Substitutions in a minibinder directed at pyridoxamine 5'-phosphate oxidase

Target, pyridoxamine 5'-phosphate oxidase from Aquificota: MLPKELFDLMRELSIFPAVLATVDAGGDMHQTFITWLYPIEQNLIRMALSSNSKSAQNMIQTQKASLFFFAPNTAIACYGSVRLVKERIESVKFPVNVFEMEVQKVENCLFPGGTVLGVVPFMHTGNLQKAAELDSLVLEALKG

Starting binder, 91 residues: ETQSDLAKKIKRKLRRIARFYLRQARKIRLNPGTARIIVFSVATNFFQLVQIFAASHGATPETEAAMFKYAARVVKRFRRSLQRLVKKNSQ

The site on the target comprises a helical stretch from Glu5 to Leu13, loops bearing Ser14, Ile15, Pro72, Asn73 and Thr115 to Phe122, and a helical stretch from Leu128 to Ser136. The binder meets it mainly with its first two helices. All structures and binding outcomes here are predicted by computation, and none is measured. Each mutant is compared with the reference, the best design up to that point. Substitutions always refer to the binder.

Following Tyr21Phe/Lys27Phe/Ile28Leu/Leu49Ile, the complex shows greatly impaired predicted binding. The mutant cannot be placed reliably on the target. Phenylalanine lacks the hydroxyl with which Tyr21, in the first helix, can hydrogen-bond to the backbone of target Val119. That loss is a plausible cause, but the other substitutions may contribute.

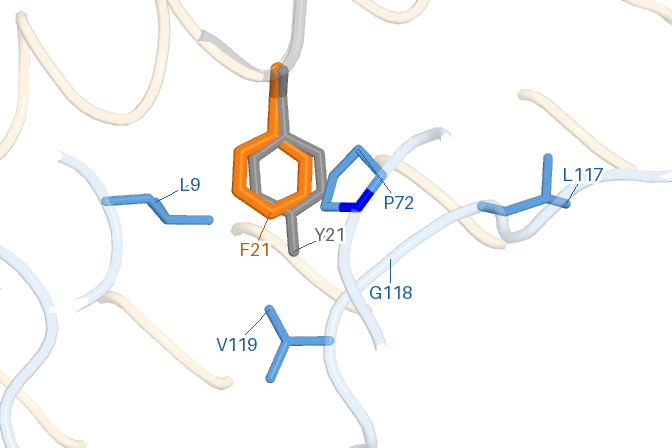
Tyr21Phe near target Pro72, Gly118 and Val119, with the old side chain gray, the new one orange and target residues blue. These views use one predicted model apiece and draw its polar contacts as dashes; the discussion ignores those that don't recur across predictions.

In the Ile17Lys/Lys27Leu mutant, predicted binding is far weaker than in the reference. No dependable binding mode emerges. Ile17 of the first helix lies against target Leu9, Glu12 and Leu13, and a charge probably suits this largely nonpolar patch poorly, although the effect of Lys27Leu cannot be separated.

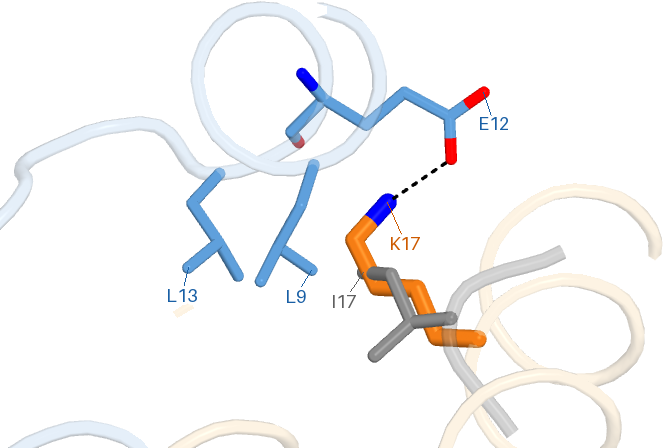
Ile17Lys beside target Leu9, Glu12 and Leu13.

Lys13Ser/Ala55Thr appears to impair predicted binding. Lys13, in the first helix, forms a salt bridge with target Glu12 and a hydrogen bond to its backbone, whereas serine offers only hydrogen bonding. Thr55, in the second helix, keeps the contacts with target Ala132 and Glu133, so the missing charge is the likelier cause.

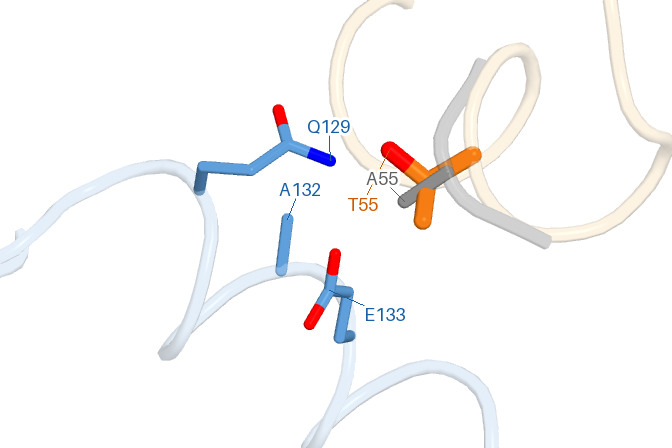
Ala55Thr beside target Gln129, Ala132 and Glu133.

The Gln24Thr mutant is predicted to bind less strongly. Gln24, in the first helix, hydrogen-bonds to target Glu5 and Asn73. Threonine still touches target Pro72 and Asn73 but loses these bonds, presumably because it lacks the reach and amide group of glutamine.

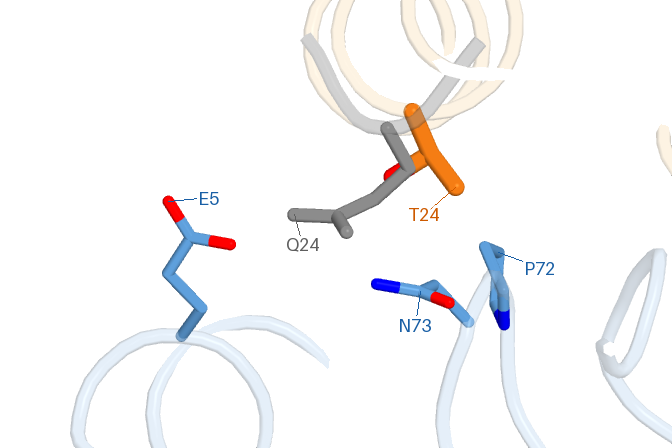
Gln24Thr with target Glu5, Pro72 and Asn73.

Following Lys13His/Ile28Thr, modelled binding is severely impaired. The mostly uncharged histidine hydrogen-bonds to target Glu12 but forms no salt bridge. Loop residue Thr28 gains a hydrogen bond to target Asn73, yet either substitution could contribute to the decline.

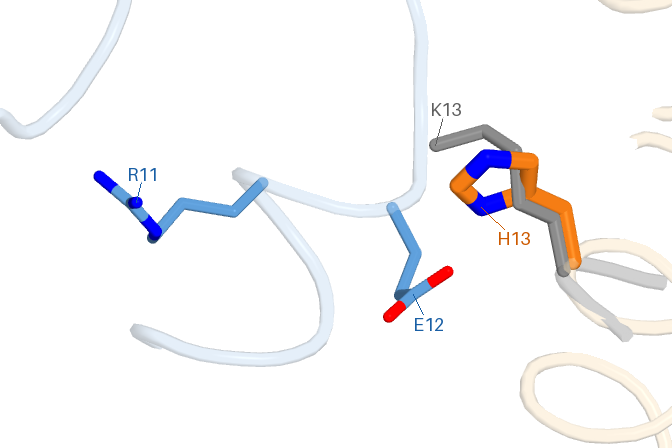
Lys13His near target Arg11 and Glu12.

In the Lys13Glu mutant, computed binding is much weaker than in the reference. The position of the binder becomes uncertain. This lone substitution puts a negative charge where the partner of target Glu12 stood, probably turning attraction into repulsion.

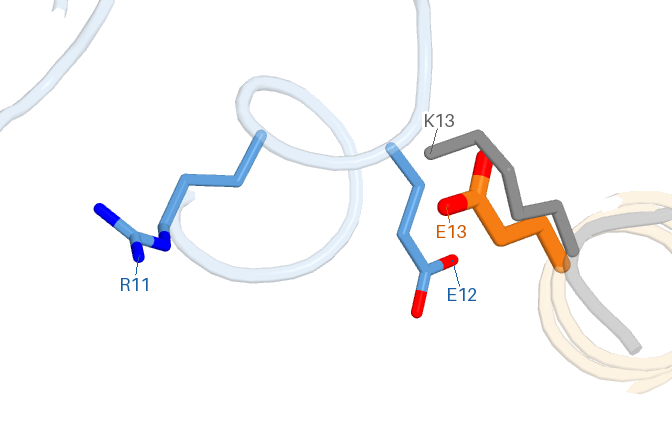
Lys13Glu near target Arg11 and Glu12.

Leu49Val appears to improve predicted binding, and this mutant becomes the reference. Both side chains reach target Leu13 from the second helix. Binder Gln48 shifts from target Ile15 to Phe122, and binder Ile52 loses contact with target Ala132. The smaller valine may let the helix settle differently, but the contacts do not clearly explain the gain.

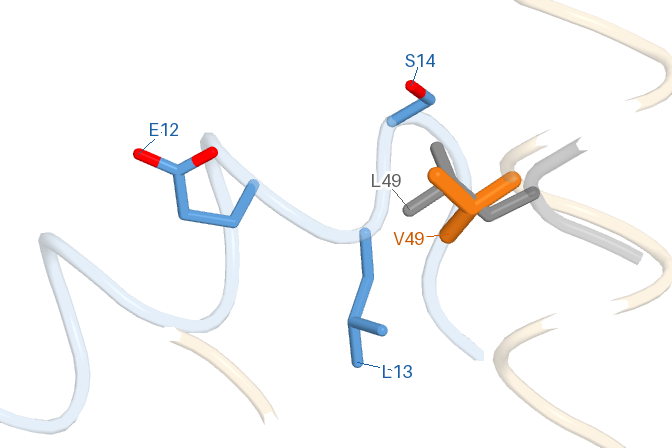
Leu49Val beside target Glu12, Leu13 and Ser14.

The Arg23Thr/Phe40Met mutant is expected to bind far less strongly. The first helix loses the salt bridge from Arg23 to target Glu5, the second loses the contact of Phe40 with target Pro121, and neither replacement engages the target consistently. Binder Gln24 also gives up its hydrogen bonds to target Asn73.

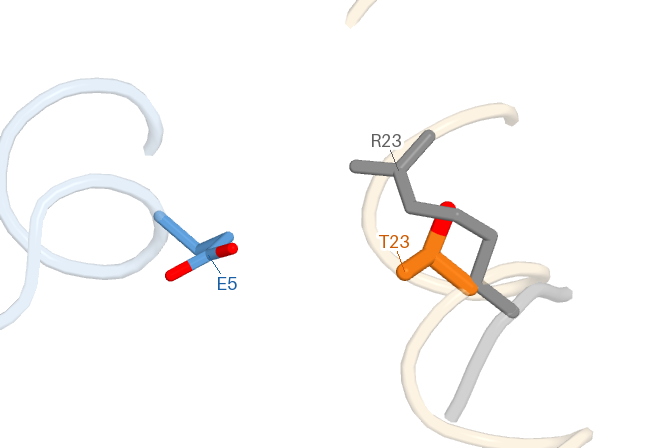
Arg23Thr near target Glu5.

Following Phe20His/Gln51Arg, the complex shows improved predicted binding, and both substitutions are carried forward. His20, in the first helix, retains the contacts with target Glu5, Leu9 and Pro72, and its more polar ring may suit the acidic neighbor. Arg51, in the second helix, rests against target Leu128, which glutamine only grazes. Either could account for the gain.

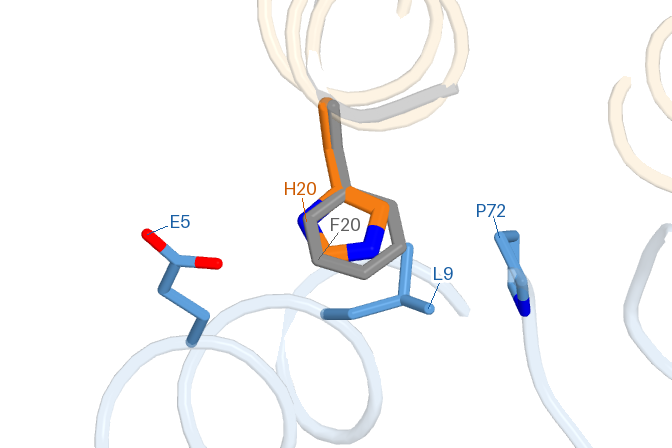
Phe20His among target Glu5, Leu9 and Pro72.

In the Gln24Asp/Lys27Val/Thr34Tyr/Val49Met mutant, modelled binding is far weaker than in the reference. Asp24 loses the hydrogen bonds of glutamine and brings a like charge close to target Glu5, a likely penalty. Tyr34 and Met49 keep contact with target Leu117 and Leu13, respectively, while Val27 has no stable partner.

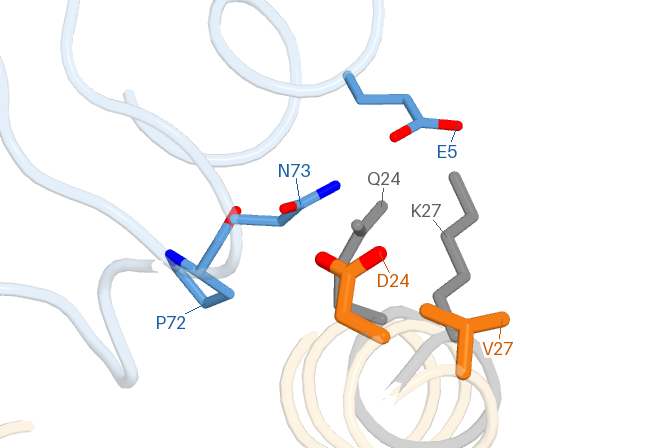
Gln24Asp and Lys27Val near target Glu5, Pro72 and Asn73.

Ile17Glu appears to impair predicted binding severely. The binder finds no well-defined placement. A carboxylate replaces the nonpolar contact with target Leu13 and would lie near target Glu12. Together with the lysine mutant, this suggests that the position accepts neither charge.

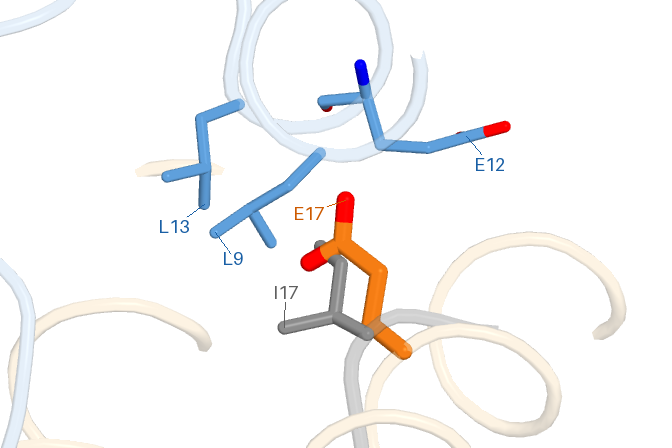
Ile17Glu, overlaid on the pose of the reference, with target Leu9, Glu12 and Leu13.

The Lys27Gln/Glu64Met mutant is predicted to bind less strongly. Both positions are peripheral: residue 27 skims target Asn73 before and after, and residue 64, in the third helix, loses a faint contact with target Gln129. The effect may be indirect, since binder Lys13 and Gln48 lose hydrogen bonds to the target backbone at Glu12 and Phe122, although Gln48 gains one at Ile15.

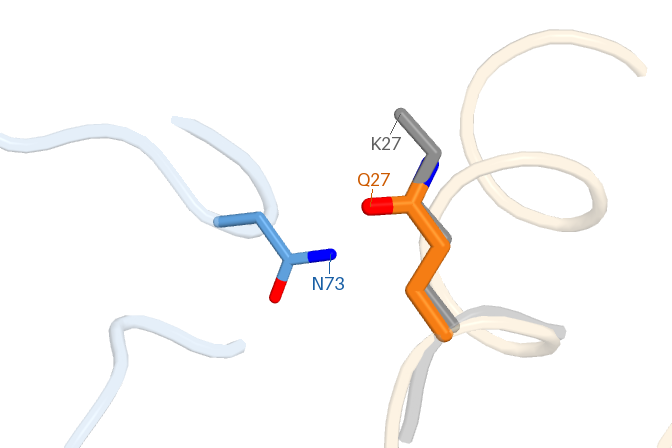
Lys27Gln near target Asn73.

Following His20Lys/Ser41Tyr, computed binding is greatly impaired. The mutant has no reliable docked arrangement. Lysine removes the ring that lies against target Leu9 and Pro72. Tyrosine may be too large where Ser41, in the second helix, hydrogen-bonds to the backbone of target Val119. Their effects cannot be told apart.

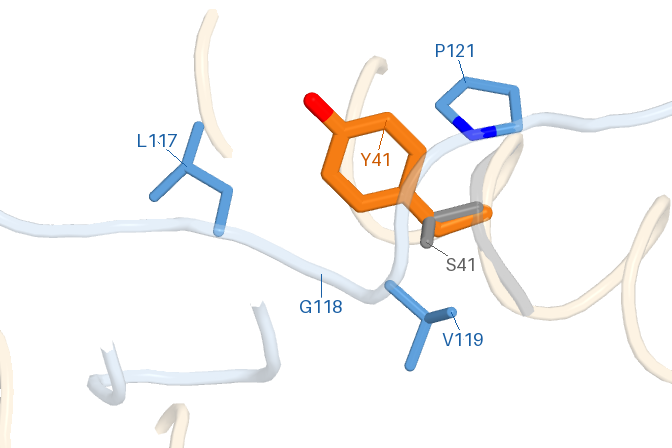
Ser41Tyr, overlaid on the pose of the reference, with target Leu117, Gly118, Val119 and Pro121.

In the Tyr21Trp/Glu64Asp mutant, predicted binding is much weaker than in the reference. Tryptophan touches more of the target, including Leu9, but its hydrogen bond goes to the backbone of Leu117 instead of Val119. Asp64 makes no lasting contact. The second helix loses contacts with target Pro121, Phe122 and Leu128, suggesting that the larger ring may displace it.

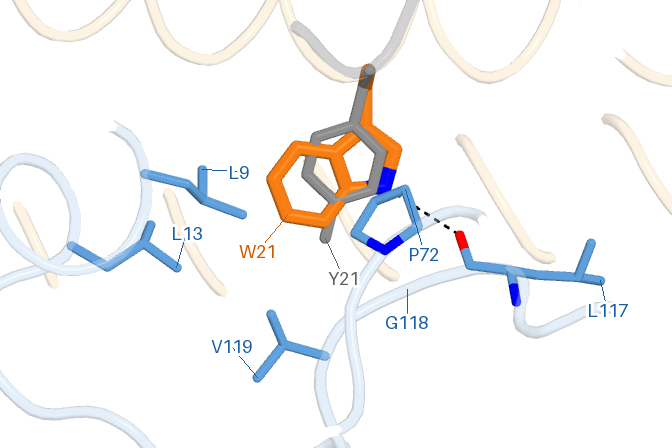
Tyr21Trp among target Leu9, Pro72, Leu117, Gly118 and Val119.

Ser41Asn/Asn45Gln appears to improve modelled binding, and the mutant becomes the reference. Asn41 preserves the hydrogen bond to the backbone of target Val119 and adds contact with Gly118. One helical turn along, Gln45 reaches target Val119 as well as Leu13. These modestly longer polar side chains may fit the loop better, even though binder Phe40 and Thr44 lose touch with target Pro121.

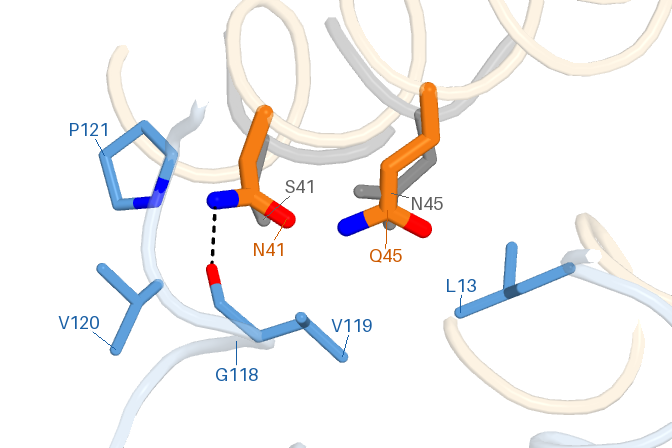
Ser41Asn and Asn45Gln with target Leu13, Gly118 and Val119.

The Asn31Thr/Ile52Val mutant is expected to bind about as strongly as the reference, which is retained. Loop position 31 stays out of regular contact. In the second helix, Val52 no longer reaches target Ile15 but keeps Ser14, Ala132, Asp135 and Ser136, which seems sufficient.

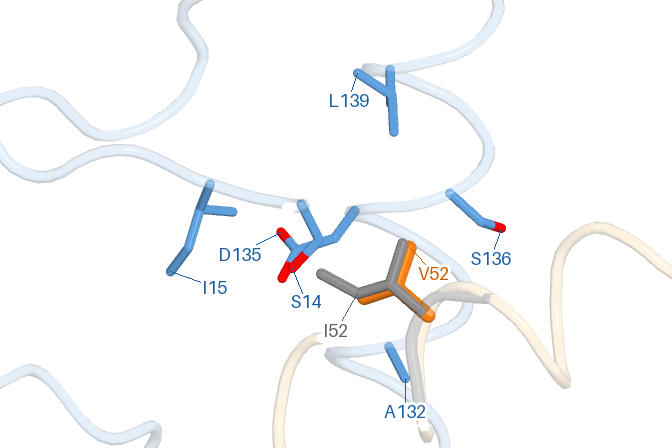
Ile52Val among target Ser14, Ile15, Ala132, Asp135 and Ser136.

Following Ile10Ala/Ile37Thr/Gln48Asn/Ser56Gly, the complex shows improved predicted binding, and all four are carried forward. Asn48 keeps the hydrogen bond to the backbone of target Phe122 with less surrounding contact, and Thr37 still meets target Leu117. Positions 10 and 56 have little or no contact. Binder Thr44 regains target Pro121, and binder Gln45 gains a hydrogen bond to the backbone of target Val119. The smaller side chains may let the second helix sit closer, but none can be credited individually.

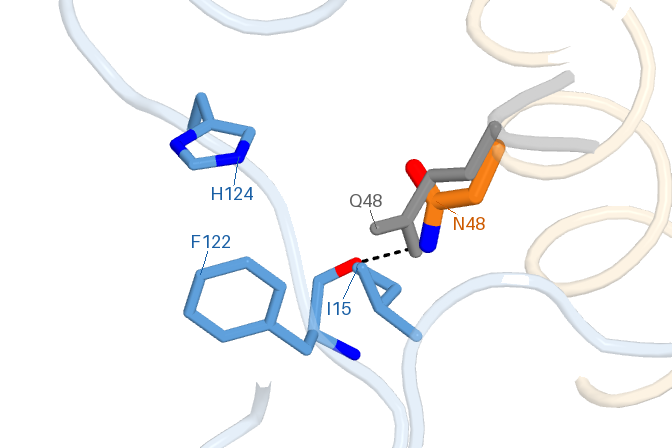
Gln48Asn near target Ile15, Phe122 and His124.

In the Ile52Leu mutant, computed binding is about as strong as in the reference, which stays unchanged. Leucine loses target Ala132 but keeps Ser14, Ile15, Asp135 and Ser136. As with valine, the exact shape of this aliphatic side chain seems to matter little.

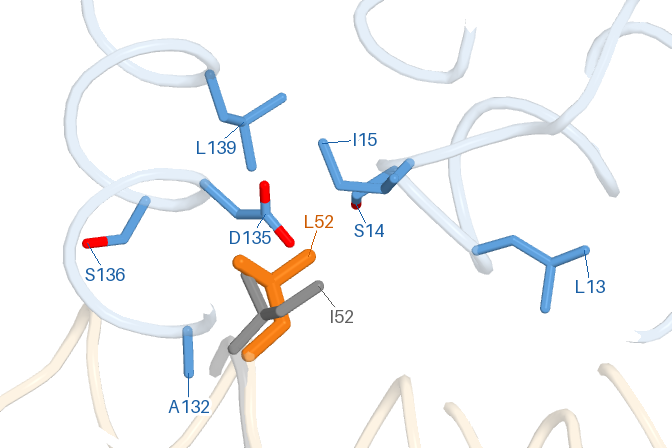
Ile52Leu among target Ser14, Ile15, Ala132, Asp135 and Ser136.

The best design overall carries Ile10Ala/Phe20His/Ile37Thr/Ser41Asn/Asn45Gln/Gln48Asn/Leu49Val/Gln51Arg/Ser56Gly. It is predicted to bind far better than the starting binder, with a confidently modelled interface.

Final binder: ETQSDLAKKAKRKLRRIARHYLRQARKIRLNPGTARTIVFNVATQFFNVVRIFAAGHGATPETEAAMFKYAARVVKRFRRSLQRLVKKNSQ

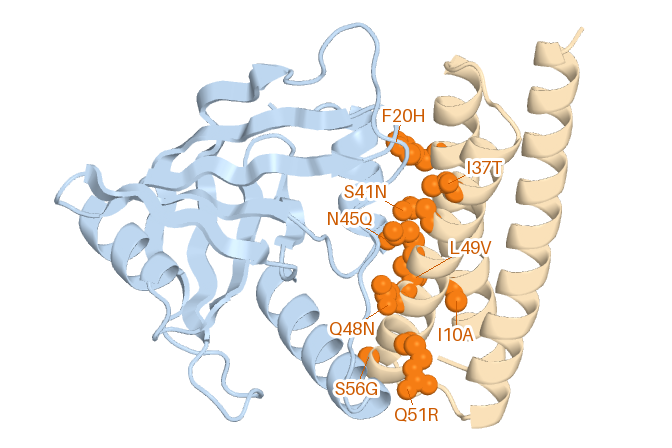
The whole final complex, with the target pale blue, the binder pale orange and side chains that differ from the start as orange spheres.

On the binder's first helix, the predictions favor positive charges facing the target's acidic residues: Lys13 and Arg16 at Glu12, and Arg23 at Glu5. They also favor nonpolar Ile17 against target Leu13, a ring such as histidine at position 20 against target Leu9 and Pro72, Tyr21 bonded to the backbone of target Val119, and Gln24 bridging target Glu5 and Asn73.

On the second helix, they favor amide side chains at positions 41, 45 and 48, which hydrogen-bond to the target backbone at Val119 and Phe122. Valine is preferred to leucine at position 49 against target Leu13, while position 52 tolerates isoleucine, leucine or valine. Arg51 hydrogen-bonds to target Gln129 in the final design.

The predictions most clearly disfavor an acidic residue at binder position 13 or 17 and shortening Gln24 to threonine. Mutants with combined substitutions also argue, less certainly, against lysine at 17 or 20, aspartate at 24, a bulky ring at 41, and replacing Tyr21 or Arg23.